The target is a phasin domain-containing protein from Rhodospirillales; the sequence shown may be only one domain of it.

Target sequence: MFPTFDPKMFEAFSADPASFLGKVAEFQRANFEAAREITENNAKAFQQLAAIRDPQQFVTAQPAILQAVVQRNMEIMTQLWQSLGADLAPAAKGKGKK

Starting binder, a minibinder: MSKRKEKLMKRLFKLGNKMHEYFPKMQKELKGDPILALEFLALLNEQMAKFGNTLAKIGSDDDELEKAIEELEEAFKEFKKKVKELKKKKN

In silico complex, binder last:
Amino acid sequence: MFPTFDPKMFEAFSADPASFLGKVAEFQRANFEAAREITENNAKAFQQLAAIRDPQQFVTAQPAILQAVVQRNMEIMTQLWQSLGADLAPAAKGKGKK
Amino acid sequence: MSKRKEKLMKRLFKLGNKMHEYFPKMQKELKGDPILALEFLALLNEQMAKFGNTLAKIGSDDDELEKAIEELEEAFKEFKKKVKELKKKKN
């Protein structure tokens, strides 16, 4: 039950600053791509809703379509945080990609 | 690595942990309002980008890093304020 970032993370930077900063750069890139994907997901969902002509179907479909996008965007953000935590963890063996 | 940089990195990681905790708290509180949830996720993504940019400053001098951390702390205050405003928008 401890924070993702612990005192040993300073040791990872001290031991190999270039590797540490390279992983930070990867996170920056992944975050940019996540922003693009999230924007695209949101736009597609609203386009789906805009295509529904029947008001009754719109009211029924809106929560489901939007909740699916929320779920997907949440997964994107969760994976981004998990990747950063794994990459910056000191003494992590085999990164544990999956 | 200097003792000052270690303290700055601890400060930055503490902030990262506080930001991370917002994820599960807001998911529960925004359940059933997907429009507000989407707005929250956009704010969180933006805040994470600022966090990453500040992490990159670990490789800069300590004055630059400290300034970036102070800016990130201020941005986090604004993030929390915007999240509170989202919770008030329930219609």
């Amino acid at each position: 039950m401890f924070p993702t970032f612990d005192p040993k993370m300073f040791e990872a930077f001290s031991a190999d600053p270039a590797s540490f900063l390279g992983k930070v750069a990867e996170f920056q890139r992944a975050n940019f791509e996540a922003a693009r994907e999230i924007t695209e997901n949101n736009a597609k969902a609203f386009q789906q809703l805009a295509a529904i002509r029947d008001p009754q179907q719109f009211v029924t479909a809106q929560p489901a379509i939007l909740q699916a996008v929320v779920q997907r965007n949440m997964e994107i953000m969760t994976q981004l945080w998990q990747s950063l935590g794994a990459d910056l963890a000191p003494a992590a063996k085999g990164k544990g990609k999956k | 690595m200097s003792k000052r940089k270690e303290k700055l990195m601890k400060r930055l990681f503490k902030l990262g942990n506080k930001m991370h905790e917002y994820f599960p708290k807001m998911q529960k509180e925004l359940k059933g309002d997907p429009i507000l949830a989407l707005e929250f996720l956009a704010l969180l993504n933006e805040q994470m980008a600022k966090f990453g940019n500040t992490l990159a400053k670990i490789g800069s001098d300590d004055d630059e890093l400290e300034k970036a951390i102070e800016e990130l702390e201020e941005a986090f205050k604004e993030f929390k304020k915007k999240v509170k405003e989202l919770k008030k928008k329930k219609n």

Every structure and every binding outcome described here is computed by a model, and none has been measured.

## Mutant 1: Glu6, Phe13 and Ala49

This mutant carries three mutations: aspartate in place of Glu6, methionine in place of Phe13 and glycine in place of Ala49. Glu6 and Phe13 lie on the binder's first helix, Ala49 on its second. In the starting design, Phe13 packs against the target's Phe5, Met9 and Phe10, while Glu6 only grazes Phe10 and Ala49 only grazes Asn31.

The predicted effect is close to nil, and the starting design remains the current lead. Met13 keeps all three of Phe13's contacts, and Asp6 now rests against Phe10. Binder Asn45 rearranges its hydrogen bonds to target Asn31, while Met48 loses its own. A likely reason for the small change is that methionine, like phenylalanine, is large and nonpolar.

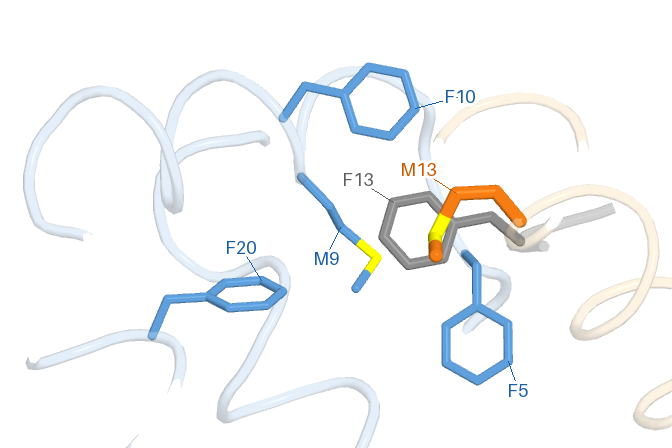
Methionine (orange) in place of Phe13 (gray), with the target's Phe5, Met9, Phe10 and Phe20 in blue. Each close-up shows one of several predicted models, with close polar atoms joined by dashes; only those that persist from model to model count as bonds in the text.

## Mutant 2: Glu6

Here lysine in place of Glu6 is the only mutation. It reverses the charge of a first-helix side chain that has only slight contact with the target's Phe10.

Predicted affinity is essentially unchanged, and the lead stays as it is. Lys6 touches Phe10 as lightly as Glu6 does. Elsewhere, binder Leu38 gains contact with target Phe46, and the backbone of Met48 loses its hydrogen bond to Asn31. The charge probably matters little because its nearest target neighbor is an uncharged phenylalanine.

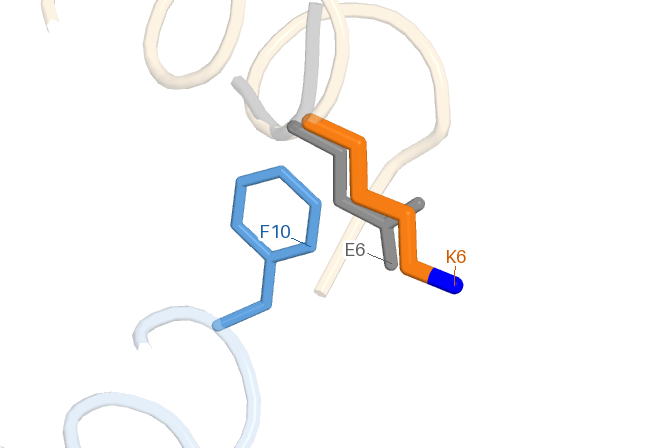
Lysine in place of Glu6, shown with the target's Phe10.

## Mutant 3: Gly52

Asparagine in place of Gly52 adds a polar side chain to the second helix. Gly52 has none of its own, and it sits close to the target's Val24, Phe27 and Gln28 with only marginal contact.

This mutant is predicted to bind more weakly than the current lead, so glycine is retained. Asn52 comes near Asn31 and Leu84 as well, but forms no firm contact with any of these residues. The backbone of Met48 loses its hydrogen bond to Asn31, and Phe51 loses its packing against Trp81. The likely problem is size: the added side chain takes up room without earning a contact.

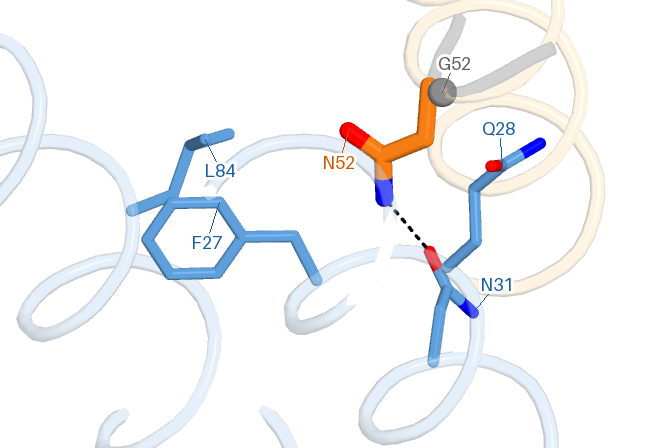
Asparagine in place of Gly52, with the target's Phe27, Gln28, Asn31 and Leu84.

## Mutant 4: Phe23

The single mutation is methionine in place of Phe23, on the first helix. Phe23 packs against the target's Met74, Met77 and Trp81.

The complex is predicted to be neither stabilized nor destabilized to any clear degree, and Phe23 stays in the lead. Met23 holds on to Met74 and Met77 and exchanges Trp81 for Thr78. One nonpolar side chain of good size appears able to stand in for another here, even without the aromatic ring.

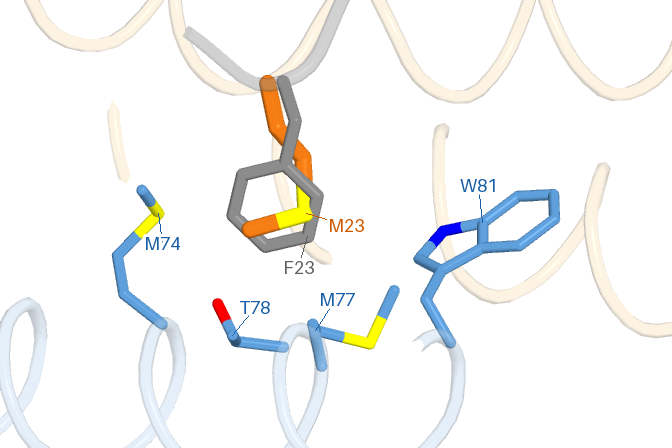
Methionine in place of Phe23, with the target's Met74, Met77, Thr78 and Trp81.

## Mutant 5: Lys10, Asn17 and Phe23

Three first-helix mutations arrive together: phenylalanine in place of Lys10, leucine in place of Asn17 and valine in place of Phe23. Lys10 lies against the target's Phe10. The side chain of Asn17 packs against target Phe5 and hydrogen-bonds to its backbone, and Phe23 covers Met74, Met77 and Trp81.

The combination is predicted to weaken binding severely, and none of it is kept. The model gives no reliable placement for this mutant, so its new contacts cannot be described. Leucine cannot replace the hydrogen bond of Asn17, and valine is much smaller than phenylalanine. Either could contribute, but the three effects cannot be separated.

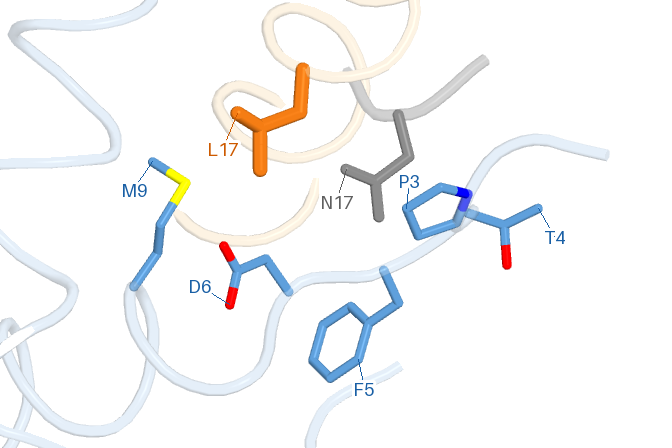
Leucine in place of Asn17, with the target's Pro3, Thr4, Phe5, Asp6 and Met9.

## Mutant 6: Phe51

Tyrosine in place of Phe51 adds a hydroxyl group to a second-helix aromatic ring. Phe51 packs against the target's Phe5, Trp81 and Leu84.

Predicted affinity stays level, and the lead is unchanged. Tyr51 still covers Phe5 and Leu84 but no longer packs against Trp81. Keeping an aromatic ring probably preserves most of what this position offers.

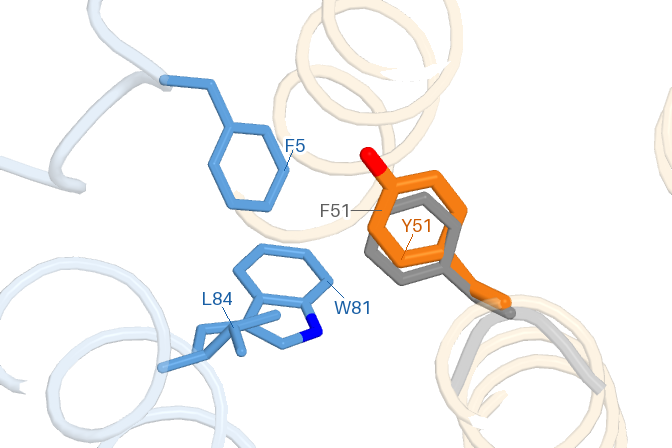
Tyrosine in place of Phe51, with the target's Phe5, Trp81 and Leu84.

## Mutant 7: Met48

Phenylalanine in place of Met48 alters a central residue of the second helix. Met48 touches the target's Phe27, Met77, Leu80 and Trp81, and its backbone hydrogen-bonds to Asn31.

No clear change in binding is predicted, and Met48 remains. Phe48 keeps Met77 and Trp81 but gives up Phe27, Leu80 and the bond to Asn31, while binder His20 gains a hydrogen bond to Trp81. The contacts alone would suggest a loss. Perhaps the retained nonpolar packing compensates.

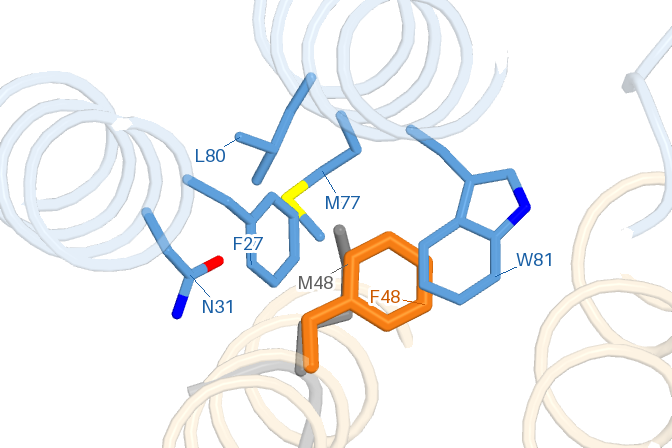
Phenylalanine in place of Met48, with the target's Phe27, Asn31, Met77, Leu80 and Trp81.

## Mutant 8: Met9, Asn17 and Gly52

This mutant combines alanine in place of Met9, valine in place of Asn17 and valine in place of Gly52. Binder Met9 packs against the target's Phe10, Phe13 and Phe20. Asn17 packs against Phe5 and hydrogen-bonds to its backbone, and Gly52 lies beside Val24, Phe27 and Gln28.

The predicted effect is negative, and all three mutations are dropped. Ala9 reaches only Phe10, and Val17 keeps its packing against Phe5 without the hydrogen bond. Val52 packs against Phe27 and Gln28, yet nearby Phe51 loses Trp81. Alanine is probably too short to fill the space of methionine, though the share of each mutation is unknown.

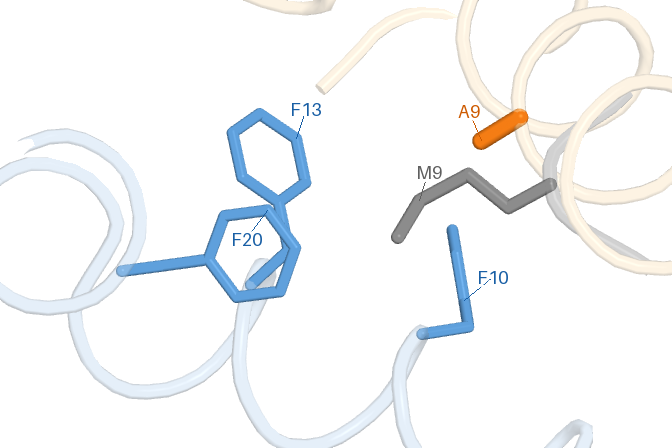
Alanine in place of binder Met9, with the target's Phe10, Phe13 and Phe20.

## Mutant 9: Glu6, Phe13 and Phe51

The mutations are phenylalanine in place of Glu6, leucine in place of Phe13 and leucine in place of Phe51. Glu6 grazes the target's Phe10, Phe13 packs against Phe5, Met9 and Phe10, and Phe51 packs against Phe5, Trp81 and Leu84.

The trio is predicted to destabilize the complex strongly, and the lead stands. Phe6 finds no lasting contact with the target. Leu13 exchanges Met9 for Pro7, and Leu51 keeps only Trp81. Leucine lacks the aromatic ring of phenylalanine, which may explain the thinner packing at position 51, but the loss belongs to the combination.

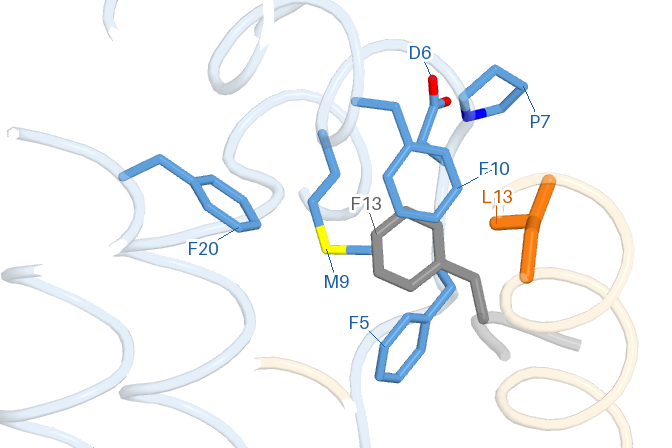
Leucine in place of binder Phe13, with the target's Phe5, Asp6, Pro7, Met9, Phe10 and Phe20.

## Mutant 10: Met9, Leu38 and Gly52

Lysine replaces Met9, threonine replaces Leu38 and alanine replaces Gly52. Met9 sits among the target's Phe10, Phe13 and Phe20, Leu38 packs against Val69 and Val70, and Gly52 is close to Val24, Phe27 and Gln28.

Predicted affinity is far lower, and nothing is carried forward. The model does not settle on a dependable pose, so no new contacts can be read. Putting a charged lysine among three phenylalanines is a plausible cause, as is the loss of nonpolar surface at position 38, but neither is tested alone.

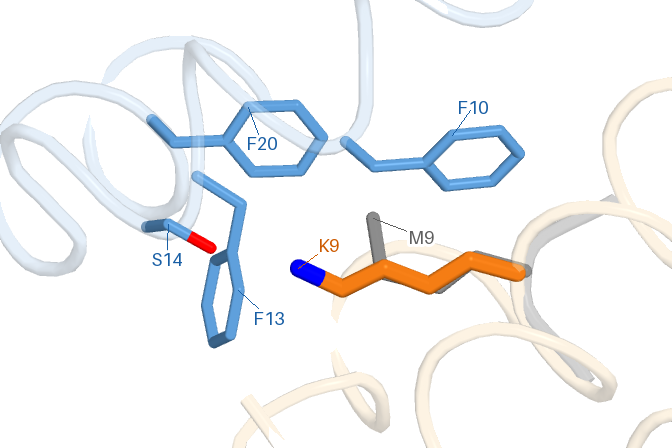
Lysine in place of binder Met9, laid onto the earlier design's pose, with the target's Phe10, Phe13, Ser14 and Phe20.

## Mutant 11: His20

Serine in place of His20 is a single mutation on the first helix. His20 packs against the target's Trp81.

This mutant is predicted to bind more tightly, and it becomes the current lead, with Ser20 carried into every later mutant unless position 20 itself is changed. Ser20 forms hydrogen bonds to Thr4 and Trp81. Elsewhere, Leu38 gains Phe46, and Asn45 gains hydrogen bonds to Asn31 through both its backbone and its side chain, while Met48's backbone bond to Asn31 is lost. A small polar side chain that can hydrogen-bond probably suits this spot better than the bulkier histidine.

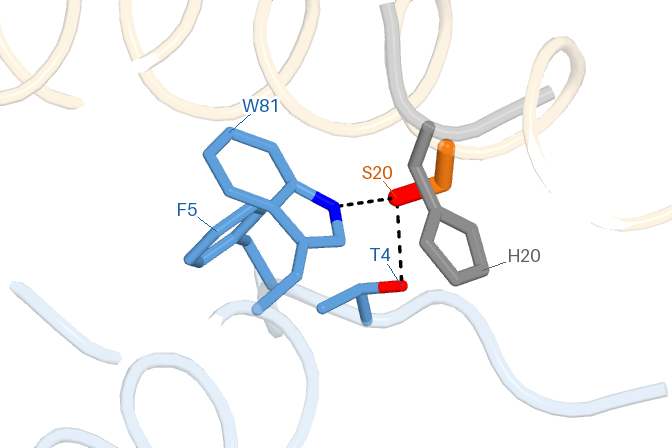
Serine in place of His20, with the target's Thr4, Phe5 and Trp81.

## Mutant 12: Glu6, Leu44 and Glu85

On the new lead, this mutant places lysine at Glu6, glutamine at Leu44 and lysine at Glu85. Glu6 now packs against the target's Phe10, Leu44 on the second helix lightly touches Met77, and Glu85 on the third helix has no steady contact with the target.

Binding is predicted to hold steady, so the lead is not replaced. Lys6 keeps Phe10, Gln44 packs more firmly against Met77, and Lys85 remains clear of the target. Glutamine's length probably lets it cover Met77 despite its polarity.

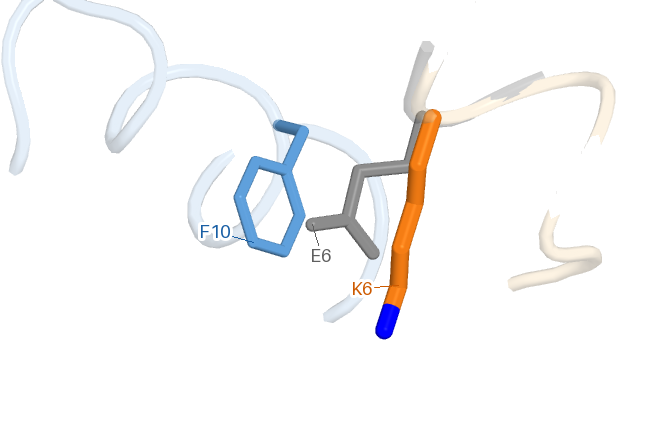
Lysine in place of Glu6, with the target's Phe10.

## Mutant 13: Glu6, Phe51 and Leu55

Aspartate replaces Glu6, leucine replaces Phe51 and isoleucine replaces Leu55. Glu6 packs against the target's Phe10, Phe51 against Phe5, Trp81 and Leu84, and Leu55 against Val24 and Leu84.

The mutant is predicted to bind much more weakly, and the lead is retained. Ile55 gains Met9, Phe20 and Leu88 while keeping both old contacts. Leu51 keeps only Trp81, and Asp6 loses the target altogether. Binder residues Met1, Met9 and Lys10 also give up contacts with Phe10 or Phe13. Losing the aromatic ring at position 51 may matter, but the combination does not prove it.

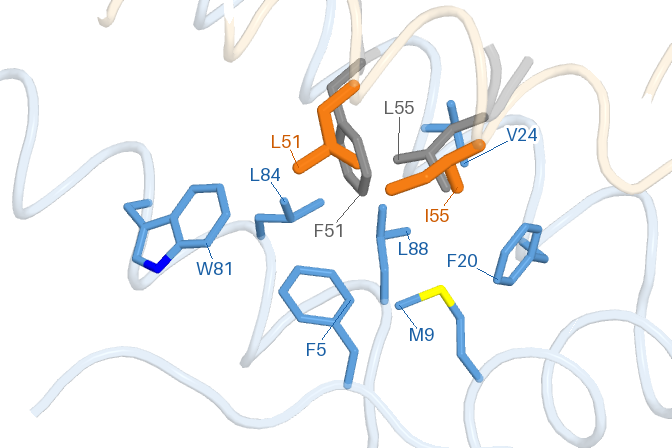
Isoleucine in place of Leu55 and leucine in place of Phe51, with the target's Phe5, Met9, Phe20, Val24, Trp81, Leu84 and Leu88.

## Mutant 14: Phe13, Phe23 and Lys31

Tyrosine replaces Phe13, glutamate replaces Phe23 and tyrosine replaces Lys31, all on the first helix. In the lead, Phe13 packs against the target's Phe5 and Met9, Phe23 against Met77, Thr78 and Trp81, and the backbone of Lys31 hydrogen-bonds to Gln67.

The predicted effect is negative, and the three mutations are discarded. Tyr13 widens its contacts to include Asp6 and Pro7. Glu23 leaves its old neighbors for the target's Met1 and Phe2, with hydrogen bonds to their backbones, and Tyr31 only brushes Gln67. A charged side chain is probably a poor replacement for phenylalanine beside Met77 and Trp81.

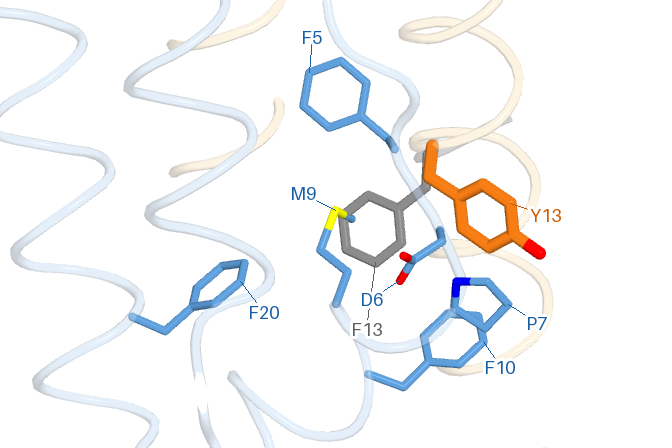
Tyrosine in place of binder Phe13, with the target's Phe5, Asp6, Pro7, Met9, Phe10 and Phe20.

## Mutant 15: Ser20, Phe23 and Leu41

Glutamine replaces Ser20, asparagine replaces Phe23 and glutamine replaces Leu41. Ser20 hydrogen-bonds to the target's Thr4 and Trp81, Phe23 packs against Met77, Thr78 and Trp81, and Leu41, on the second helix, packs against Asn73 and Met74.

This set is predicted to weaken binding, and the lead keeps its own residues. Gln20 packs against Phe2 and Trp81 without the hydrogen bonds. Asn23 touches Met74 and bonds to Thr78, while Gln41 gains bonds to Asn73 and to the backbone of Val70. Asn45 loses two hydrogen bonds to Asn31. The new polar contacts apparently do not repay the lost nonpolar packing.

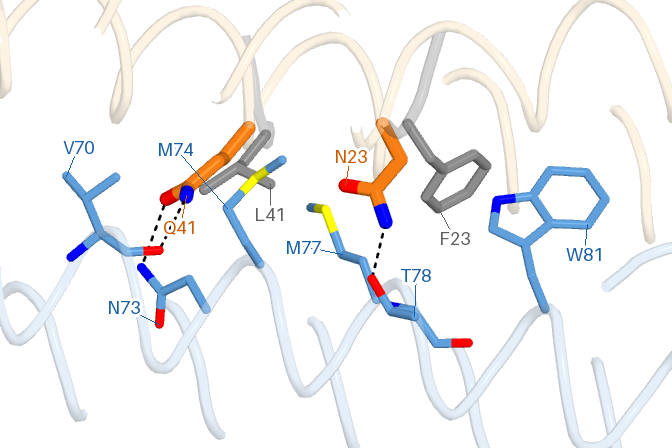
Glutamine in place of Leu41 and asparagine in place of Phe23, with the target's Val70, Asn73, Met74, Met77, Thr78 and Trp81.

## Mutant 16: Asn17, Ile35 and Ala56

Valine replaces Asn17, proline replaces Ile35 and isoleucine replaces Ala56. Asn17 packs against the target's Pro3 and Phe5, and its side chain hydrogen-bonds to the backbones of Thr4 and Phe5. Ile35 packs against Phe46 and Leu66, and Ala56 lies close to Leu21, Val24 and Gln28.

Together they are predicted to destabilize the complex severely, and none is retained. Val17 has no steady contact with the target, Pro35 keeps only Leu66, and Ile56 packs against Val24 and Gln28. Valine cannot make the side-chain hydrogen bonds of asparagine, a likely part of the loss.

## Mutant 17: Lys10, Ser20 and Phe51

Leucine replaces Lys10, methionine replaces Ser20 and methionine replaces Phe51. Lys10 packs against the target's Phe10, Ser20 hydrogen-bonds to Thr4 and Trp81, and Phe51 packs against Phe5, Trp81 and Leu84.

Predicted affinity falls sharply, and the lead is unchanged. The whole binder shifts on the target. Leu10 touches Pro7 and Phe10, Met20 covers Phe2, Met77, Thr78 and Trp81, and Met51 leaves Phe5 and Leu84 for Met77. Asn17 also loses its hydrogen bond to the backbone of Phe5. Methionine's bulk at position 20 may help to push the binder out of place.

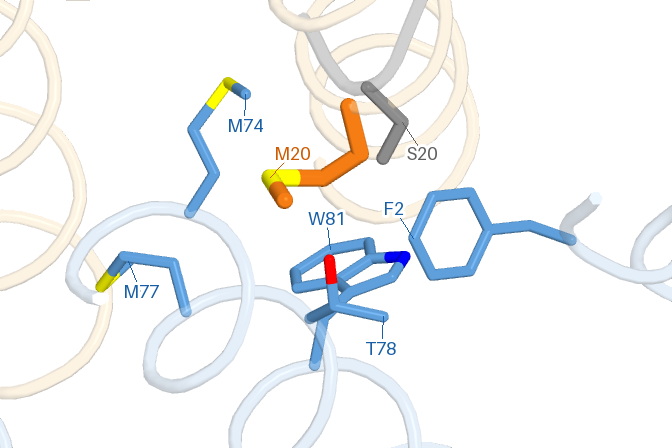
Methionine in place of Ser20, with the old binder laid onto the new pose and the target's Phe2, Met74, Met77, Thr78 and Trp81.

## Mutant 18: Glu6, Ser20 and Leu55

Aspartate replaces Glu6, alanine replaces Ser20 and phenylalanine replaces Leu55. Glu6 rests on the target's Phe10, Ser20 hydrogen-bonds to Thr4 and Trp81, and Leu55 packs against Val24 and Leu84.

The mutant is predicted to bind more weakly, and the lead holds. Asp6 keeps Phe10. Ala20 touches only Phe2, and Phe55 drops Leu84 while reaching Phe5, Phe20 and Leu88. Alanine is as small as serine but cannot hydrogen-bond through its side chain, which may account for part of the loss.

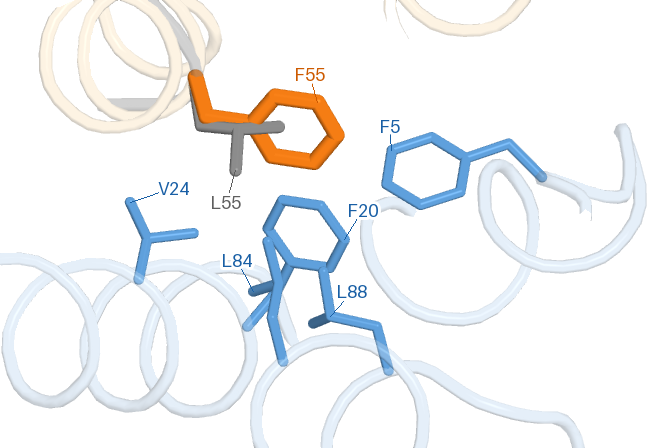
Phenylalanine in place of Leu55, with the target's Phe5, Phe20, Val24, Leu84 and Leu88.

## Mutant 19: Phe13, Asp33 and Leu44

Proline replaces Phe13, tyrosine replaces Asp33 and glutamine replaces Leu44. Phe13 packs against the target's Phe5 and Met9, Asp33 lies in a loop without steady contact, and Leu44 lightly touches Met77.

The combination is predicted to strengthen binding, and all three mutations enter the lead. Pro13 keeps Phe5 and Met9 and adds Pro7. Gln44 packs against Met77, and Tyr33 still makes no steady contact. Binder Met9 and Leu12 both gain target Met9, and Lys31 gains Met74. The contacts do not show which mutation helps, and proline is usually unfavorable within a helix, so the gain is not fully explained.

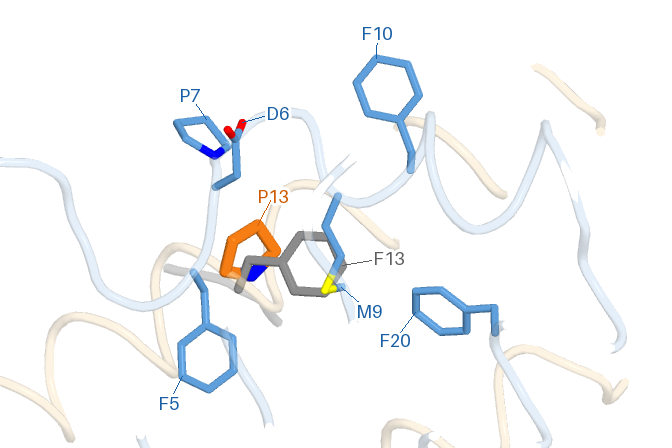
Proline in place of binder Phe13, with the target's Phe5, Asp6, Pro7, Met9, Phe10 and Phe20.

## The final design

The last mutant is the best design overall. It differs from the start by Pro13, Ser20, Tyr33 and Gln44, and is predicted to bind far more tightly.

Final binder: MSKRKEKLMKRLPKLGNKMSEYFPKMQKELKGYPILALEFLALQNEQMAKFGNTLAKIGSDDDELEKAIEELEEAFKEFKKKVKELKKKKN

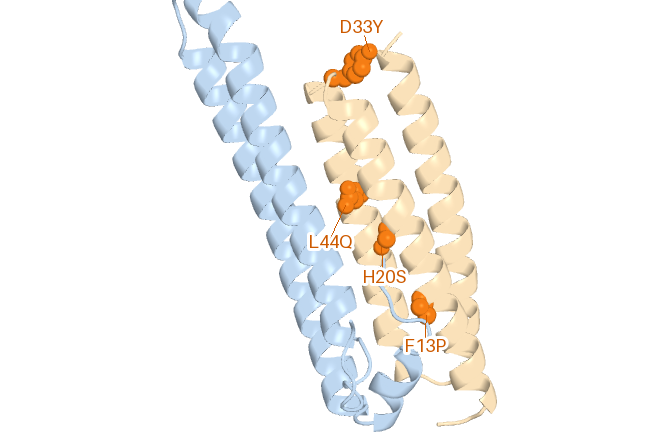
The whole final complex, with the target in pale blue, the binder in pale orange and the side chains that differ from the start as orange spheres.

## What this target wants from a binder

The predictions favor two binder helices that cover the target's nonpolar surface and add a few well-placed hydrogen bonds.

The clearest lessons come from single mutations. Position 20 favors serine over histidine, and glutamine, methionine and alanine there all appear in weaker combinations. A small side chain that hydrogen-bonds to Thr4 and Trp81 fits this pattern. Position 52 favors glycine: asparagine alone is predicted to weaken binding, and valine and alanine occur only in losing sets.

Positions 23, 48 and 51 call for large nonpolar side chains near Met77, Trp81 and Leu84. Methionine at 23, phenylalanine at 48 and tyrosine at 51 are each tolerated alone. Valine, glutamate or asparagine at 23, and leucine or methionine at 51, appear only in losing combinations, so they are best avoided, with some doubt.

Binder Met9 suits the cluster of Phe10 and Phe13, and Asn17 suits the backbone of Thr4 and Phe5. Their replacements also fail only in company, as do those of Lys10, Ile35, Leu38, Leu41 and Leu55. Keeping these residues is the cautious choice.

Other positions are more forgiving. Position 6 accepts lysine, and position 44 accepts glutamine within combinations. Position 13 accepts methionine in a neutral set and proline in an improved one, though proline's own effect remains unknown. New contacts alone are a poor guide: several mutants gain them and are still predicted to bind more weakly.